# Changing a minibinder against a Bacillus DUF192 protein

The target is a DUF192 domain-containing protein from Bacillus.

Target sequence: MKLLNTANGIVVAERITNAHSFFSRLKGLMFTRAFPAGSALHIQPCRSIHTFFMNYAIDVVFVDSHFEVVAVLENMQPKRVSKVYSEAASAIELPAGTIERTGINPGMILTRIRRGGNDL

Starting binder sequence: DEEDPEVIDYSRLNPRAFALVTQAVVALMQGDFEEGRRLLERAREEDPRFTPRKQARIIEYFRDLQ

Folding the sequences together gives this model.
Amino acid sequence: MKLLNTANGIVVAERITNAHSFFSRLKGLMFTRAFPAGSALHIQPCRSIHTFFMNYAIDVVFVDSHFEVVAVLENMQPKRVSKVYSEAASAIELPAGTIERTGINPGMILTRIRRGGNDL
Amino acid sequence: DEEDPEVIDYSRLNPRAFALVTQAVVALMQGDFEEGRRLLERAREEDPRFTPRKQARIIEYFRDLQ
Repeated sequence: MKLLNTANGIVVAERITNAHSFFSRLKGLMFTRAFPAGSALHIQPCRSIHTFFMNYAIDVVFVDSHFEVVAVLENMQPKRVSKVYSEAASAIELPAGTIERTGINPGMILTRIRRGGNDL
Repeated sequence: DEEDPEVIDYSRLNPRAFALVTQAVVALMQGDFEEGRRLLERAREEDPRFTPRKQARIIEYFRDLQ
């Protein structure tokens, strides 16, 4: 699955993976050495993000149940905790700089598309 | 009411307070909320930079996660 910004047609990530279990949602990217290029982590349900045990900055996009962007956190440094975004249904963690590069802003709608489906 | 920043920074605590906060986060991740709260109270005593607001933000994260 790719992640697309529908407002401008830009591919946000070439691979989006999901974290749905309590422990995977809690763990996120903790204890990892780097964020894989072109990747996104979708954490659902999620209304708040922490970076307590991370060693690099990330970008975070909070979306509602329709994948409309409700908030963005650019370059969220290690050892941080965000507030709870009451309108968020889930969060998408991205490599630092992705929000600026792909033009993501509140009110835009993101979508997931199959990687091979475009060949048909 | 501007005292609810979108992101709170815990990196500038003194080393003893940061260790206590770190231990508290581990306890909370393991579901030991009594121990987690106790360690956060100890961190409050160790460094005035660990304010009630910074403590509350951690507790709210774990409460909302469940």

All structures and changes in binding described here were computed, not measured.

Step 1. Arg57Pro, Phe62Met and Gln66Phe altered the binder's third helix and tail. Arg57 had hydrogen-bonded to the backbone of target Val81 and lain along Ser82 and Lys83, Phe62 had touched target Leu26, and Gln66 had grazed target Phe22. Against the starting design, predicted binding was far inferior. Phe66 settled on Phe22, but Met62 found no steady partner and Pro57 only brushed Val81. Proline cannot donate that hydrogen bond and may also have strained the helix.

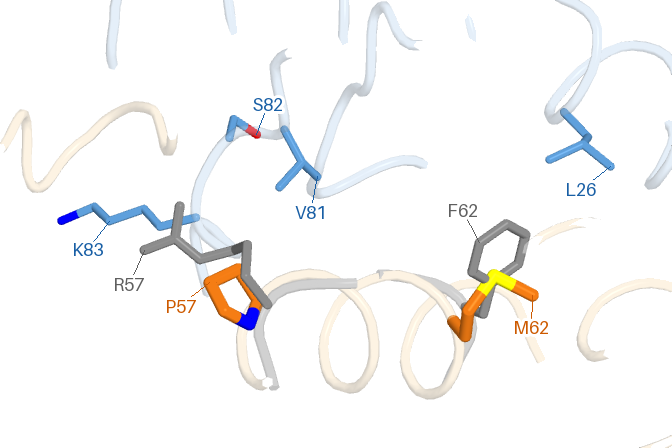
Arg57Pro and Phe62Met near target Leu26 and Val81 to Lys83, with old side chains gray, new ones orange and target residues blue. Here and below, any dashes link polar atoms that lie close in one sampled model; only those that persist from model to model count as bonds in the text.

Step 2. Glu6Gly changed a binder loop residue that met target Lys83 and Tyr85, while Met29Glu changed a first-helix residue resting on target Leu26, Met30 and Phe53. With both, the target was predicted to be held about as tightly, and neither was kept. Gly6 retained the backbone hydrogen bond to Lys83, while Glu29 touched Phe22 and hydrogen-bonded to target His50. Gains and losses may have cancelled.

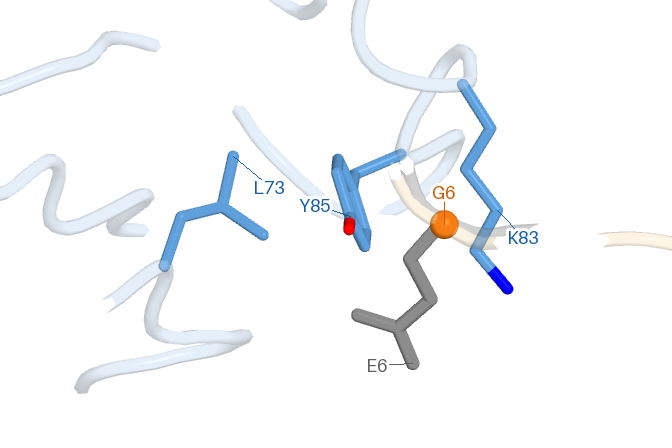
Glu6Gly beside target Leu73, Lys83 and Tyr85.

Step 3. Asp9Ser, Tyr61Thr and Asp64Arg came together. Binder Asp9 and Asp64 had formed salt bridges with target Arg80 and Arg47 respectively, and Tyr61 had covered target Ser48, Ile49, His50 and Val81. The variant was modelled as far less able to bind. Ser9 hydrogen-bonded to Arg80, Thr61 reached only Ser48, and Arg64 put a positive charge near Arg47. Lost packing and charge repulsion probably both contributed.

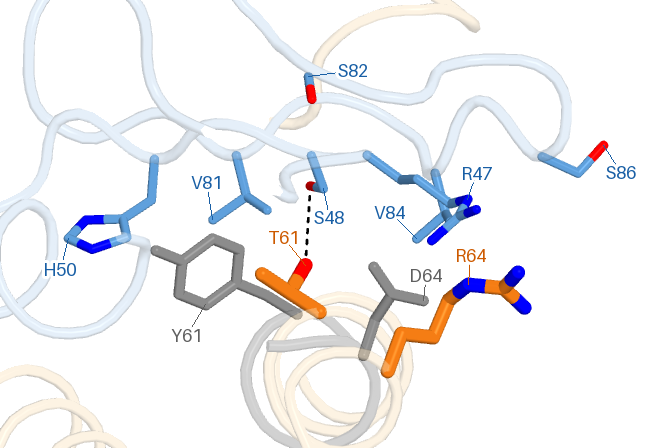
Tyr61Thr and Asp64Arg with target Arg47, Ser48, His50 and Val81.

Step 4. Asp9Lys and Tyr61Arg replaced the binder's partner for target Arg80 and its ring over target Ser48 to His50. Predicted binding fell far below the best design so far. No reliable bound arrangement emerged, so the new contacts were unknown, though extra positive charge plausibly suited this arginine- and lysine-rich surface poorly.

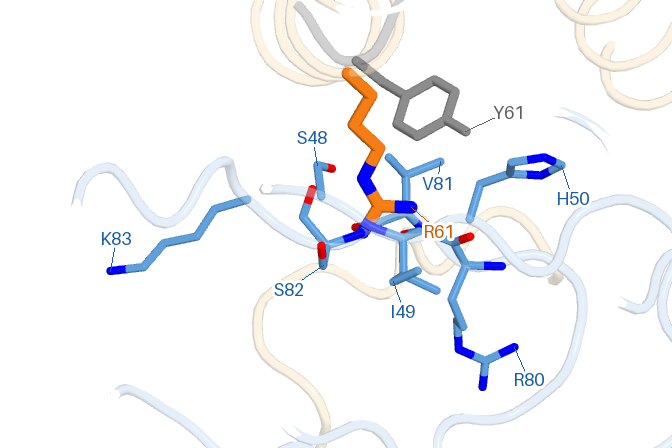
Tyr61Arg overlaid on the earlier design's pose, near target Ser48, Ile49, His50 and Val81.

Step 5. The changes were Val7Trp, Ser11Glu and Leu65Trp. Binder Val7 had sat against target Leu73, Met76 and Arg80, Ser11 against Lys79, and Leu65 against Phe22, Arg25 and Leu26. The computed hold on the target was much weaker. Both tryptophans kept their predecessors' neighbours, and Glu11 added a salt bridge to Arg80. However, position 65 lost a backbone hydrogen bond to Arg25 and binder Glu6 lost its bond to target Tyr85, so the bulky rings may have disturbed the fit.

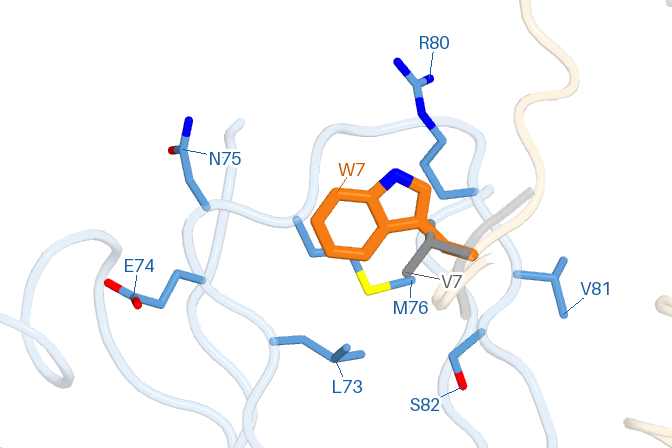
Val7Trp among target Leu73, Met76 and Arg80.

Step 6. Glu6Arg, Arg57Ala and Gln66Glu changed binder residues that had met target Lys83 and Tyr85, Val81 to Lys83, and Phe22, respectively. This binder was expected to be much less capable of binding. Arg6 hydrogen-bonded to the backbone of target Val72, but Ala57 scarcely reached Val81 and Glu66 had no lasting contact. Losing Arg57 was again a likely cause, though not an isolated one.

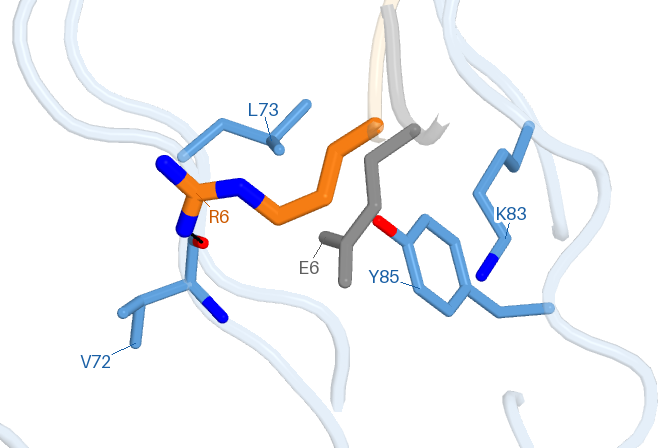
Glu6Arg near target Val72, Leu73, Lys83 and Tyr85.

Step 7. Glu6Phe and Phe62Tyr altered the binder's contacts with target Lys83 and Tyr85 and with target Leu26. Compared with the best design so far, predicted binding was far poorer. The complex could not be modelled with confidence, leaving no contacts to explain the result.

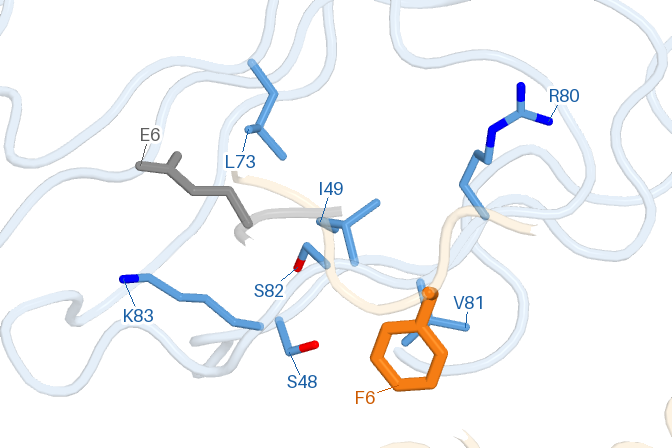
Glu6Phe overlaid on the earlier design's pose, near target Leu73 and Arg80 to Lys83.

Step 8. Pro5Asn, at a binder loop position that skimmed target Lys83, was paired with Met29Glu, which again removed the methionine from target Leu26, Met30 and Phe53. The target was predicted to be held more tightly, and both changes were carried forward. Asn5 made no steady contact, while Glu29 again met Phe22 and hydrogen-bonded to His50. That bond or a more flexible loop may have helped, but neither change was tested alone.

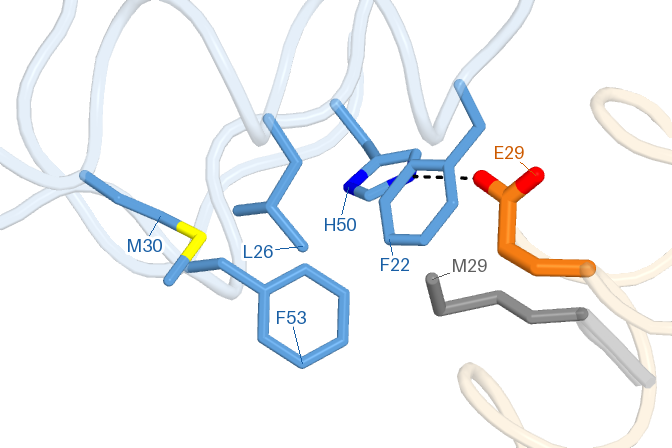
Met29Glu with target Phe22, Leu26, Met30, His50 and Phe53.

Step 9. Val25Ile enlarged a first-helix binder residue lying on target Phe52 and Phe53. The variant was modelled as about equally able to bind and was set aside. Ile25 touched the same rings while binder Ile58 lost contact with Phe52, so the extra carbon perhaps only redistributed the packing.

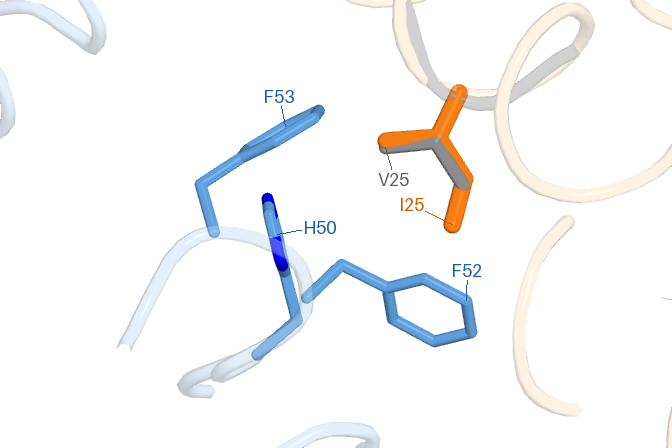
Val25Ile beside target His50, Phe52 and Phe53.

Step 10. Arg57Met alone replaced the binder arginine that ran along target Val81 to Lys83 and bonded to the Val81 backbone. Predicted binding was far inferior to the best design so far. Met57 touched only Lys83. A long, greasy side chain apparently could not stand in for arginine's hydrogen-bonding tip.

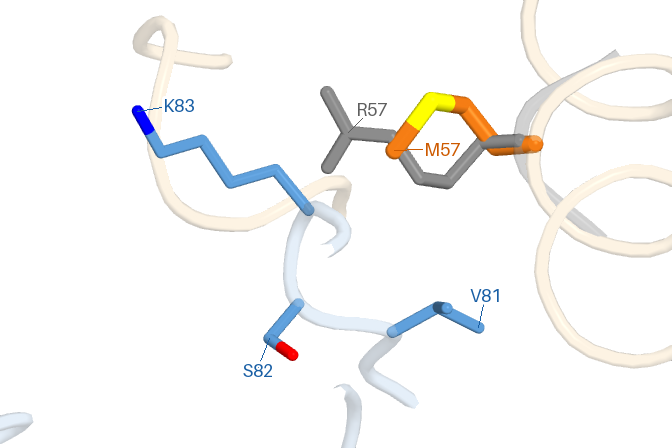
Arg57Met beside target Val81, Ser82 and Lys83.

Step 11. Arg57Tyr changed the same binder residue, and Asp64Glu lengthened the one touching target Arg47 and Val84. The predicted grip was weaker, and the pair was dropped. Glu64 preserved the salt bridge to Arg47, and Tyr57 lay on Ser82 and Lys83. The missing hydrogen bond to Val81 was the likelier cost.

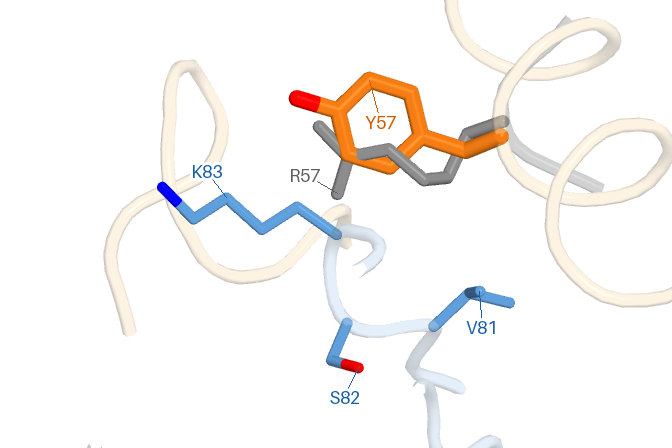
Arg57Tyr beside target Val81, Ser82 and Lys83.

Step 12. Arg57Thr and Asp64Lys revisited the binder's links to target Val81 and Arg47. The variant was expected to bind far less well. Thr57 touched Val81 without a hydrogen bond, and Lys64 kept only Val84. Given step 10, losing the arginine could have been enough to explain this.

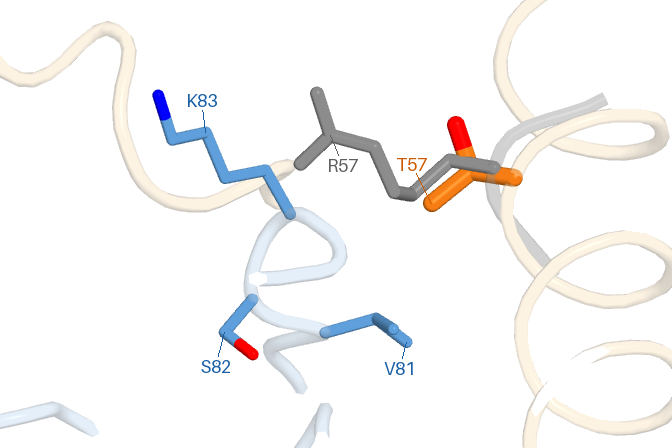
Arg57Thr beside target Val81, Ser82 and Lys83.

Step 13. Val7Gln, Tyr10Glu and Tyr61Glu made three binder positions more polar. Val7 had contacted target Leu73, Arg80 and Ser82, Tyr10 had covered Phe52 and Lys79 to Val81, and Tyr61 had covered Ser48 to His50. Computed binding was far worse than for the best design so far. No dependable complex was obtained, which suggested that added negative charge could not replace this packing.

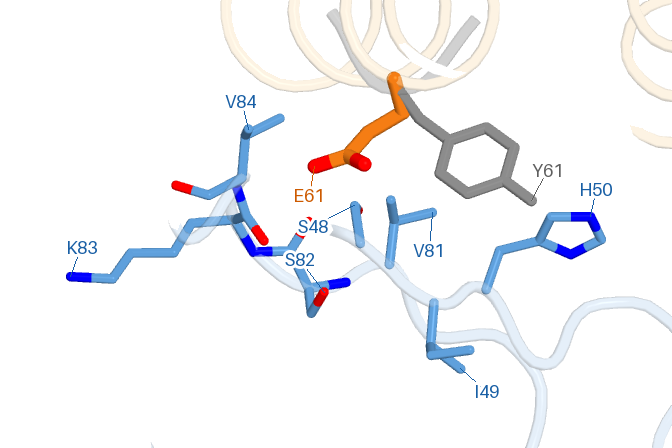
Tyr61Glu overlaid on the earlier design's pose, near target Ser48, Ile49, His50 and Val81.

Step 14. Glu6Gly and Val25Ile returned, along with Leu65Asn. Binder Glu6 had met target Lys83 and Tyr85, Val25 had rested on Phe52 and Phe53, and Leu65 by now had no stable partner. The target was predicted to be held more firmly, and all three were kept. Asn65 hydrogen-bonded to the backbone of target Arg47 and Ser48, and Ile25 stayed on both rings. Gly6 made only glancing contacts, while binder Glu3 gained a salt bridge to target Arg80 and Asn5 reached Leu73. The new bonds and a resettled loop may have shared the credit.

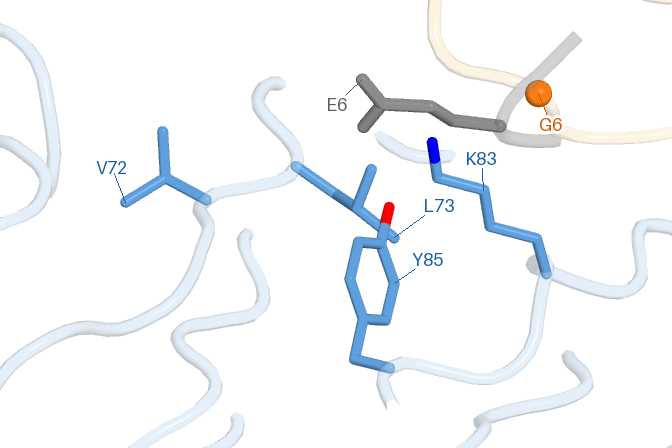
Glu6Gly near target Val72, Leu73, Lys83 and Tyr85.

Step 15. Asp64Ala trimmed a binder residue that touched target Val84 and held Arg47 through a salt bridge and a backbone hydrogen bond. The variant was modelled as better able to bind and became the best design so far. Ala64 kept only Val84, so the contacts did not explain the gain. Alanine's preference for helices may have outweighed a salt bridge that was worth little.

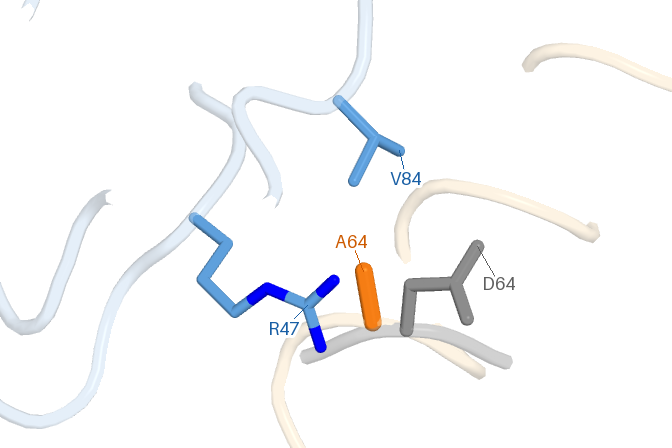
Asp64Ala with target Arg47 and Val84.

Step 16. The changes were Gly6Gln, Ile25Leu and Asn65Arg. Binder Gly6 had brushed target Val81 to Lys83, Ile25 had spanned Phe52 and Phe53, and Asn65 had bonded to Arg47 and Ser48. Against the best design so far, predicted binding was inferior. Gln6 hydrogen-bonded to Lys83 and Tyr85, but Leu25 lost Phe53, Arg65 had no steady partner, and binder Glu3 lost its salt bridge. Together these losses probably outweighed the gains.

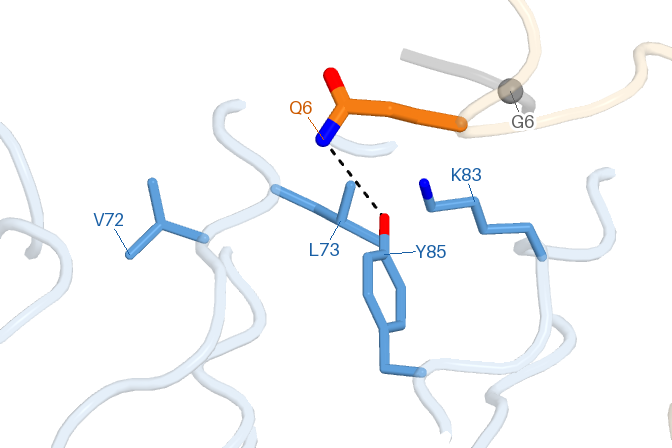
Gly6Gln near target Val72, Leu73, Lys83 and Tyr85.

Step 17. Glu29Asp shortened a binder residue that now touched only target Phe22. The predicted hold was about the same, so Glu29 stayed. Asp29 still reached Phe22, suggesting that either acid's length would serve.

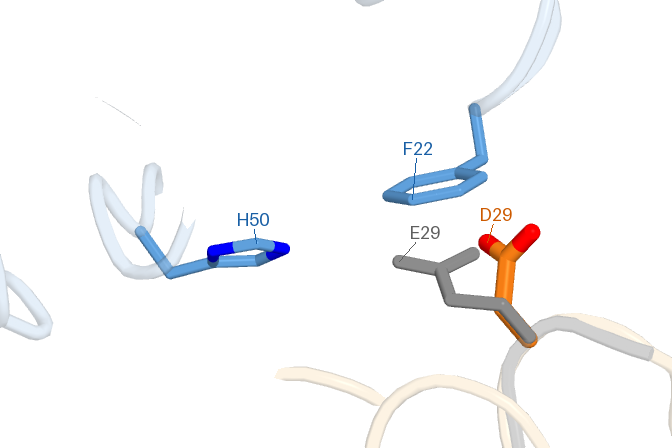
Glu29Asp with target Phe22 and His50.

The best design overall came from step 15. It carried Pro5Asn, Glu6Gly, Val25Ile, Met29Glu, Asp64Ala and Leu65Asn, and was predicted to bind far better than the starting design.

Final binder sequence: DEEDNGVIDYSRLNPRAFALVTQAIVALEQGDFEEGRRLLERAREEDPRFTPRKQARIIEYFRANQ

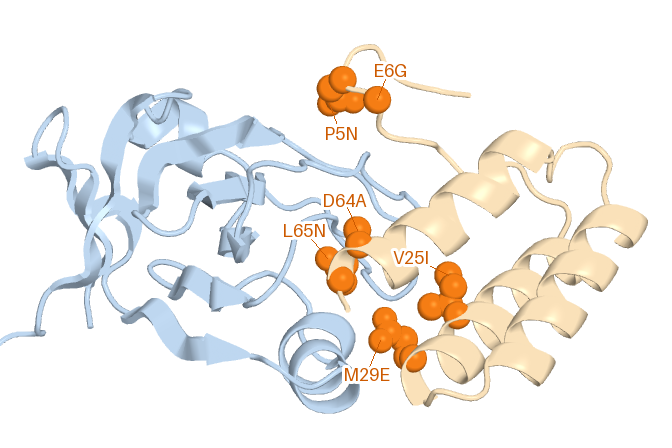
The final complex, with the target pale blue, the binder pale orange and side chains that differ from the start as orange spheres.

The predictions favored a binder that grips the target's Lys79 to Lys83 stretch, with backbone hydrogen bonds from binder Ile8 and Tyr10, acids at positions 3 and 9 facing target Arg80, and above all Arg57 bonding to the target's backbone. Target Phe52 and Phe53 were covered by the binder's Tyr10, Phe18, Val21, Thr22, Val26 and a valine or isoleucine at 25. The favored designs also kept a compact Val7 near target Leu73 and the Tyr61 ring over target Ser48 to His50, although these were only changed in combinations.

At the edges, the predictions favored alanine at binder position 64 and, alongside other changes, Asn5, Gly6, an acid at 29 and Asn65 for bonding to the target's backbone. They argued most clearly against replacing Arg57. Combinations that removed the interface tyrosines, introduced tryptophans or placed positive charge near target Arg47 or Arg80 also fared poorly.